# Changing a minibinder against a branched-chain-amino-acid transaminase

The target is a branched-chain-amino-acid transaminase from Prolixibacteraceae.

Target sequence: MIGFDNGSYRNLSEISIPITSLSINRGYGAFEFLEVINGKPFYGDRHVKRLLNSMNLLHLKTGFNDQLKEVLAALIAKNNLQNAFIKLFVLPHTAASHGWYEGALYAFPTTMPTYAESLYTHGARLVTKQYERFLPEAKSTNYLSGQFWMDACSDERVMDILFHDGQTVQETSRGNVFVVKDGQVITPADRVLKGITRDLVLELLEQLDLPAQERSIELSEFADVDEIFLTSTTKLVVPITTIDDWTVGDGTPGPITQQVMTQFELLRRQANER

Starting binder sequence: MLKLFRRRKRKIVKAYFKDYKNGISVSVLELKDGDYIVSIFDERDGKLTSETFLITPRGIKKLL

Backbone model:
């Protein structure tokens, strides 16, 4: 497998990060993660724009800002990718210059685990934690908290960790959350990473003449909604039928969730058919 | 006619989704104002397609 190493294309086994890197020693970095479907990036332009936004929020820059799409295309060609994932990192290795860190750009193809079909047909569980990511609008490399809490879960139905501030619900460790309440679809707008899948679902709902409401969701109202679903690049759209020990709705995937799941699957299958 | 819809806030009052296990799935959303949004998903030939309609007393409009 060939990766991009800050200006050079090389075998993944030849790509390394200095042990003195600021990315390791301070946990400083931005990343992106996107799907390749039928040899083309799935909404690659949106993923590139989000990486650039994350970098700006984190005061990171790279010499390759204008070349990100070309890097993706080159990795697809050099590895003959048809259906895969690509991860990009912007990692500073040295001290800041003029208040900004110069980050090395790394990009490489990867595979992701598949999820059990039963999680989509019967629904998954979220476990709540009172926590907020530092600068949640940026896709930083700081994922230790979510991984630590996921590893503590023995229930295979647990899909992700849902973050809240003690009053309002924000996001999950790797995704965004939507609820259906009183016939309306609602998702938090503030203090979240705005996922590409989240935004595509918002657009699908608009096309269905059912625009979602982007607003705060109180923890107390979250426990009393009709449907919940999770969105992420790797998990797609996942029905959530349990929050901690609470059953959502009747404990099965709801009909609005299933409409969204099916429309999003259609969107993915139609991607790059032209 | 667009003036009549410019301030509408869609609320779903009943929702139905059925997978018929033969490659057909149907979604029916009944709206508060008495309109319906109906989607028919078809995968019988291995390729997923859909048609989505807004159904009102005045007629049927394709949405997707």
């Amino acid at each position: 497998m060939i990766g991009f190493d800050n200006g050079s294309y090389r075998n993944l086994s030849e790509i390394s990060i200095p042990i003195t890197s600021l990315s390791i020693n301070r946990g400083y970095g931005a990343f992106e993660f996107l799907e390749v479907i039928n040899g083309k990036p799935f909404y690659g332009d949106r993923h590139v724009k989000r990486l650039l936004n994350s970098m700006n929020l984190l005061h990171l820059k790279t010499g390759f800002n204008d070349q990100l799409k070309e890097v993706l295309a080159a990795l697809i060609a050099k590895n003959n990718l048809q259906n895969a994932f690509i991860k990009l990192f912007v990692l500073p290795h040295t001290a800041a210059s003029h208040g900004w860190y110069e980050g090395a750009l790394y990009a490489f193809p990867t595979t992701m685990p598949t999820y059990a079909e039963s999680l989509y047909t019967h629904g998954a569980r979220l476990v709540t934690k009172q926590y907020e990511r530092f600068l949640p609008e940026a896709k930083s490399t700081n994922y230790l908290s979510g991984q630590f809490w996921m590893d503590a879960c023995s229930d295979e139905r647990v899909m992700d960790i849902l973050f809240h501030d003690g009053q309002t619900v924000q996001e999950t460790s790797r995704g965004n959350v939507f609820v259906v309440k009183d016939g309306q679809v609602i998702t938090p707008a503030d203090r979240v990473l705005k996922g590409i899948t989240r935004d595509l679902v918002l657009e699908l709902l608009e096309q269905l003449d059912l625009p979602a409401q982007e607003r705060s969701i109180e923890l107390s109202e979250f426990a009393d909604v009709d449907e919940i679903f999770l969105t992420s690049t790797t998990k797609l759209v996942v029905p959530i039928t349990t929050i901690d020990d609470w059953t959502v709705g009747d404990g099965t995937p709801g009909p609005i969730t299933q409409q969204v799941m099916t429309q999003f699957e259609l969107l993915r299958r139609q991607a790059n058919e032209r | 006619m667009l003036k009549l819809f410019r301030r509408r806030k869609r609320k779903i009052v009943k929702a139905y989704f059925k997978d018929y296990k033969n490659g057909i799935s149907v979604s029916v959303l009944e709206l508060k104002d008495g309109d319906y949004i109906v989607s028919i998903f078809d995968e019988r030939d291995g390729k997923l397609t859909s048609e989505t309609f807004l159904i009102t007393p005045r007629g049927i409009k394709k949405l997707l």

Every structure and effect described here is predicted, and none rests on measurement.

## The binder loops at positions 43 and 10

If E43W is introduced into the binder, predicted binding to the target improves greatly. In this binder loop, E43 forms a salt bridge with target R269. Tryptophan gives that up and lies against target T262 and E265, while binder L48 also reaches T262. A broad ring covering the helix surface seems to be worth more than the charge pair. This mutant becomes the best design so far.

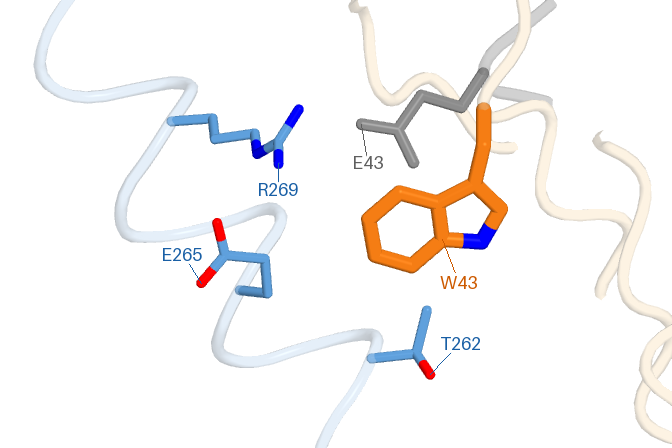
E43W near target T262, E265 and R269, with the old side chain in gray, the new one in orange and target residues in blue. Throughout, dashed lines are the polar contacts of just the one model drawn; some don't hold up in repeat predictions, and the text doesn't count them.

R10D in the binder is expected to lower affinity for the target sharply. R10, in another loop, makes a salt bridge with target D209. Aspartate puts a negative charge beside that same carboxylate, probably turning attraction into repulsion. R10 stays.

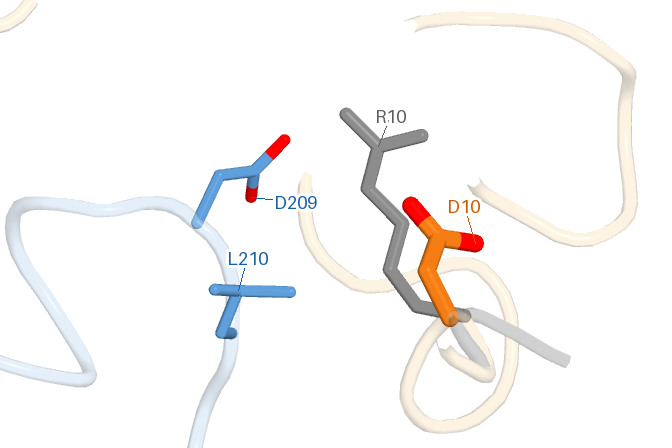
R10D beside target D209 and L210.

## The face of the target helix from P255 to R269

With F17Q, the modelled hold of the binder on the target loosens greatly. F17, on the binder's first strand, rests against target P255, Q258 and Q259. The mutant cannot be placed reliably on the target, so its contacts are unknown. Flexible, polar glutamine is probably a poor substitute for a flat ring, and F17 is kept.

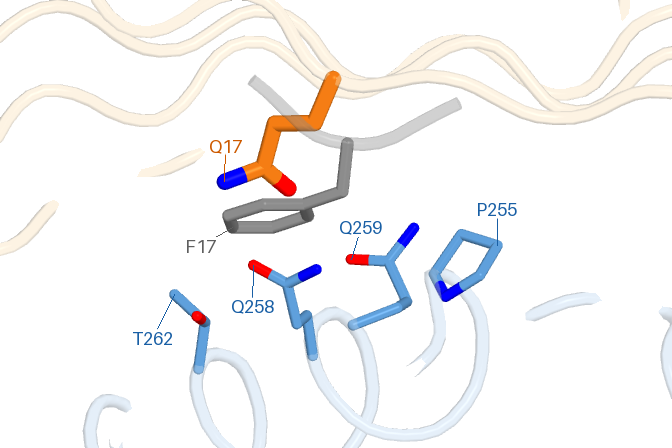
F17Q near target P255, Q258, Q259 and T262.

If K11Y/W43Y/L48A is introduced into the binder, computed binding becomes much weaker. Among these loop residues, K11 only grazes target D182 and G183, W43 covers T262 and E265, and L48 spans T262, E265, L266 and R269. The mutant has no dependable bound structure and is dropped. Shrinking two neighbors on the same helix is a plausible cause, but the three changes cannot be separated.

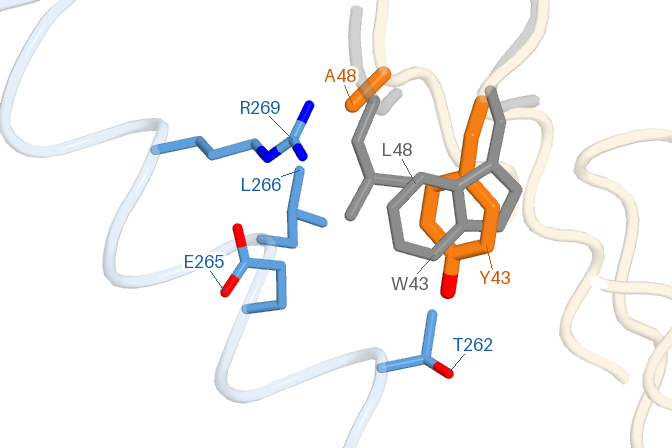
L48A and W43Y, laid onto the earlier design's pose, with target T262, E265, L266 and R269.

K47R/L48I/L63I in the binder is expected to lower affinity. Binder K47 brushes target R269, whereas arginine finds no lasting partner. On the fifth strand, I63 meets target L208 just as leucine does. The clearest difference is at binder position 48, where isoleucine retains target L266 and R269 but loses T262 and E265. Branching closer to the backbone may cover the helix less well, although this change is not tested alone. None of the three is kept.

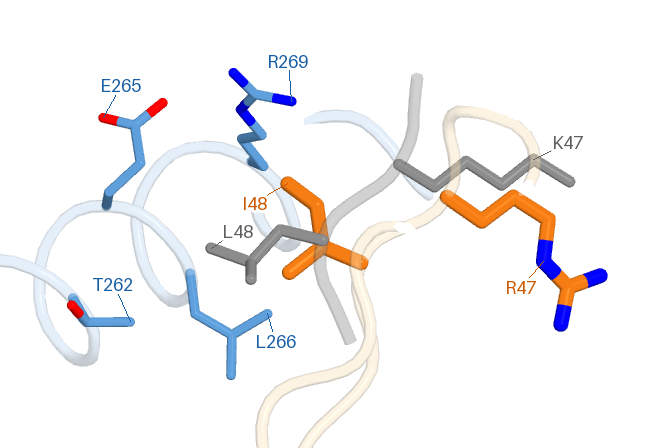
L48I and K47R with target T262, E265, L266 and R269.

With F17L, the predicted hold on the target loosens. Leucine only skims target P255 and Q258 and no longer reaches Q259, and binder W43 loses touch with target E265. Being hydrophobic is apparently not enough here: the breadth of a ring seems to matter. The best design so far still carries E43W alone.

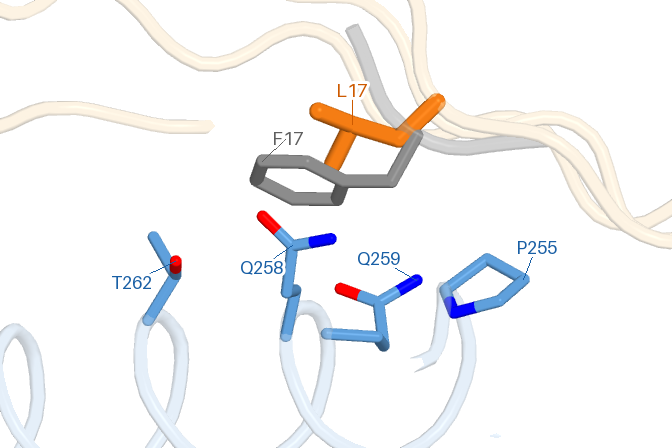
F17L with target P255, Q258, Q259 and T262.

## The patch formed by target G183, L210 and I256

If I12Q/S27N/F41Q is introduced into the binder, predicted binding weakens severely. Binder loop residue I12 makes a backbone-to-backbone hydrogen bond with target G183 and nestles against L210 and I256. On the binder's strands, F41 covers target Q259, T262 and Q263, while S27 has only marginal contact with Q259. The mutant's placement is uncertain, and it is set aside. Making two hydrophobic contact residues polar could explain the loss, though no single change can be blamed.

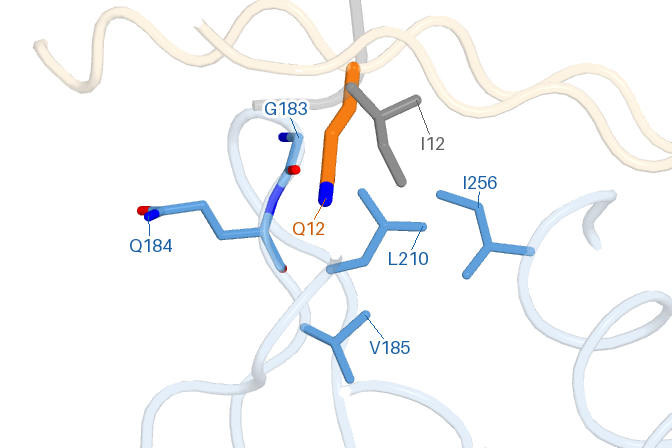
I12Q, laid onto the earlier design's pose, with target G183, Q184, V185, L210 and I256.

K11A/I12K/L64N in the binder is expected to reduce affinity greatly, and again no trustworthy bound structure emerges. Binder K11 has little contact to lose. Lysine at position 12, however, would bring a charge toward nonpolar target L210 and I256, and asparagine replaces the terminal leucine that leans on target Q207 and L208. Either could be costly, and the mutant is discarded.

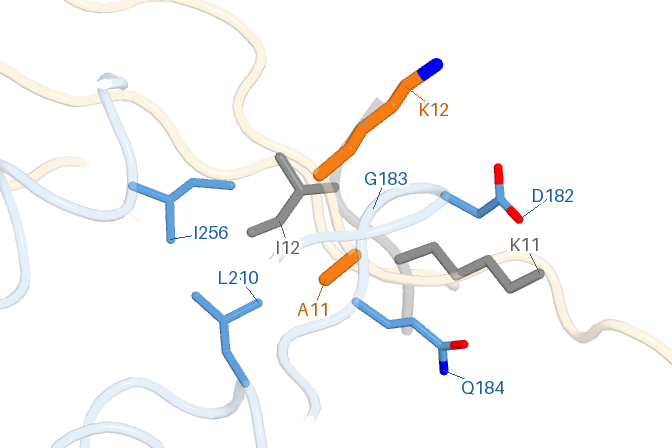
K11A and I12K, laid onto the earlier design's pose, with target D182, G183, Q184, L210 and I256.

With I12M, the computed hold on the target loosens greatly. Methionine keeps the backbone hydrogen bond to target G183 and touches G183, L210 and I256 as before, while binder L29 even gains contact with I256. These contacts do not explain the loss. The stiffer, branched shape of isoleucine may matter, and I12 stays.

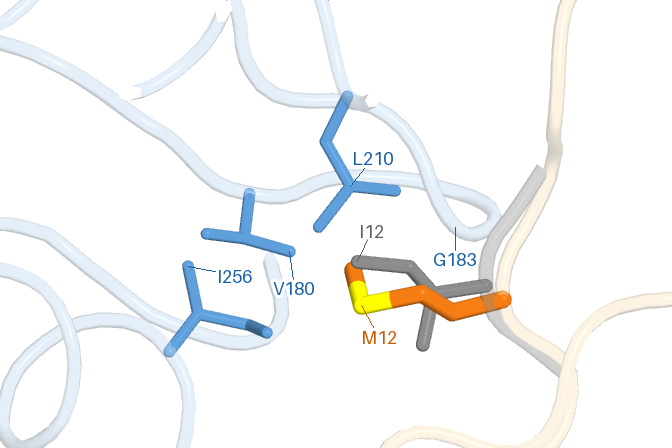
I12M with target V180, G183, L210 and I256.

## The binder's sheet and the target surface beneath it

If F17Y/I37V/W43F is introduced into the binder, modelled binding weakens. Y17 preserves the contacts of phenylalanine and adds a hydrogen bond to target T262. On the third strand, the shorter V37 loses target L210 and just skirts L208. F43 touches target T262 and L266 instead of T262 and E265, and binder L48 loses T262, E265 and L266. The lost packing may outweigh the new bond, but the individual effects are unresolved. The mutant is not carried forward.

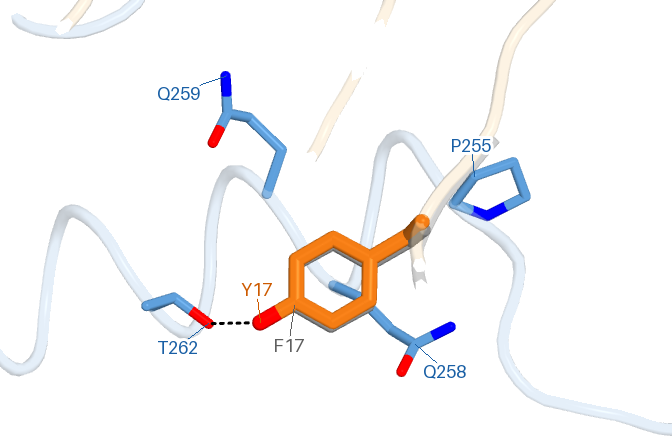
F17Y with target P255, Q258, Q259 and T262.

L29I in the binder is expected to raise affinity. L29, on the second strand, sits at the fringe of target L210, I256 and Q259. Isoleucine settles against L210 and I256, and binder I37 gains contact with target D209. The two side chains are the same size, so the benefit probably comes from shape, including the suitability of a β-branched residue for a strand. The best design so far now carries L29I/E43W.

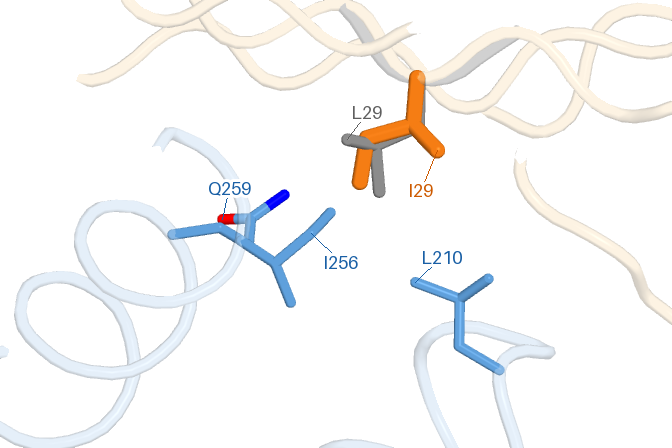
L29I with target L210, I256 and Q259.

With L31F, the predicted hold on the target loosens. On the same binder strand, L31 hardly reaches target L210. Phenylalanine makes full contact, but binder I37 loses its own contact with L210. The ring seems to crowd out a useful neighbor, so L31 is retained.

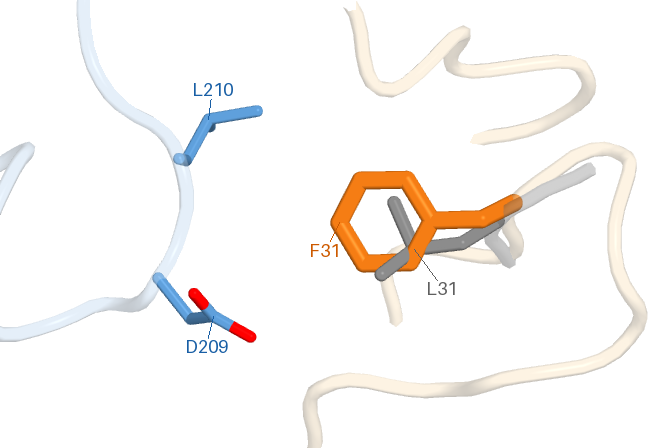
L31F beside target D209 and L210.

If F17W/K21P/S50G is introduced into the binder, predicted binding improves. W17 keeps target P255, Q258 and Q259, extends to T262 and hydrogen-bonds to Q258, although binder W43 loses target E265. Binder loop position 21 has no stable contact as either lysine or proline. On the fourth strand, S50 lightly touches target Q263 and L266, and glycine grazes only L266. The larger ring is an appealing explanation, but the other two changes could contribute through the binder's own conformation. All three join the best design so far.

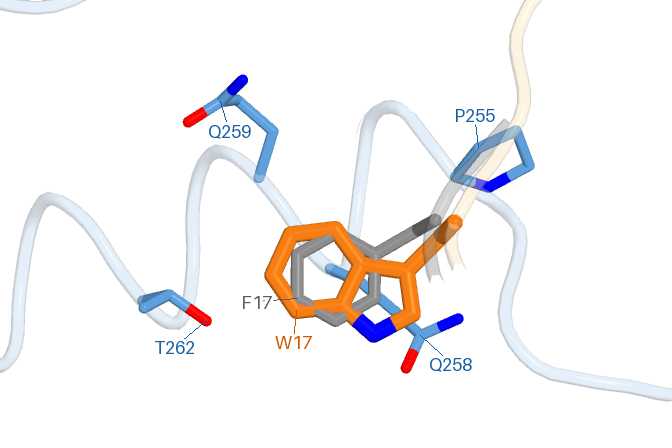
F17W with target P255, Q258, Q259 and T262.

## The contacts at target Q184 and P255

K11Y in the binder is expected to leave affinity about the same. In this design, lysine lies against target G183, and tyrosine meets Q184 instead. Trading one loop contact for another appears to make little difference, and K11 stays. This suggests that positions 43 and 48 mattered more in K11Y/W43Y/L48A, although the surrounding sequence has since changed.

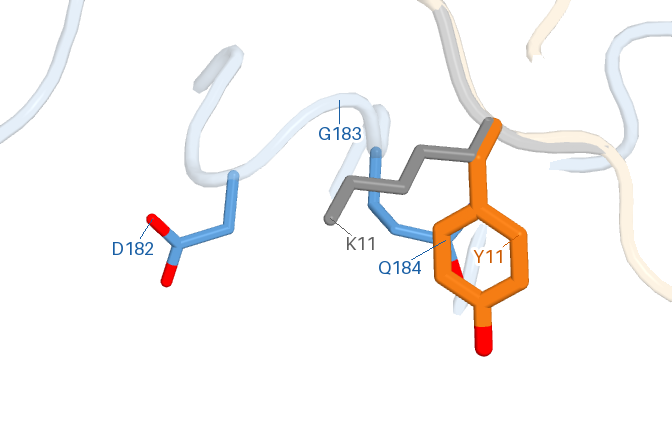
K11Y with target D182, G183 and Q184.

With W17Y, the modelled hold on the target is essentially unchanged. Tyrosine covers target P255, Q258, Q259 and T262 just as tryptophan does, and its hydrogen bond goes to T262 rather than Q258. Either ring with a polar group seems to suit this partly polar surface, making Y17 a less likely cause of the loss in F17Y/I37V/W43F. W17 is retained.

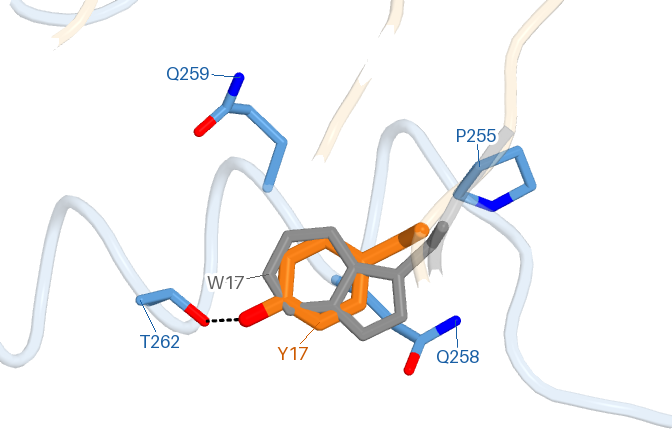
W17Y with target P255, Q258, Q259 and T262.

## The interface as a whole

The best design overall carries F17W/K21P/L29I/E43W/S50G. It is predicted to bind far better than the starting binder, and its interface is modelled with confidence.

Final binder sequence: MLKLFRRRKRKIVKAYWKDYPNGISVSVIELKDGDYIVSIFDWRDGKLTGETFLITPRGIKKLL

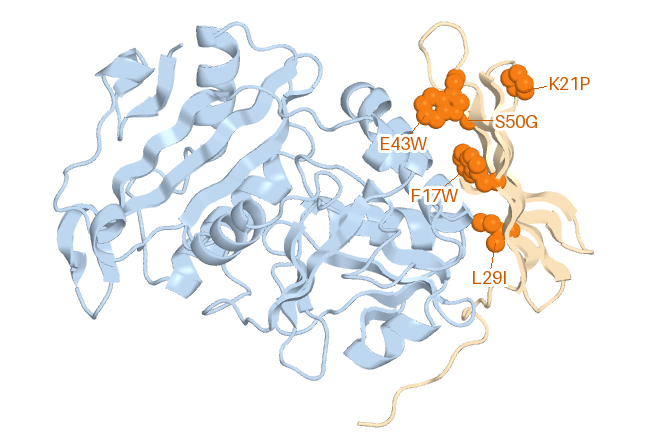
The whole final complex, with the target in pale blue, the binder in pale orange and the side chains that differ from the start as orange spheres.

The predictions favor broad side chains along the target helix from P255 to R269. Binder position 17 takes an aromatic ring, with tryptophan and tyrosine about equal, and position 43 favors tryptophan over glutamate. Binder F41 and L48 complete this cover, although they are varied only in combination with other changes.

At target L210 and I256, the predictions favor isoleucine at binder positions 12 and 29, with I37 alongside on L210. A positive charge at binder position 10 suits target D209, while position 11 accepts lysine or tyrosine. Binder L63 and L64 rest on target L208, and the hydroxyls of binder S27, S39 and T52 are placed to hydrogen-bond to target Q259 and Q263.

The predictions argue against a negative charge at binder position 10, methionine at 12, leucine or glutamine at 17, and phenylalanine at 31. They also disfavor combinations that shrink the hydrophobic contact residues or make them polar.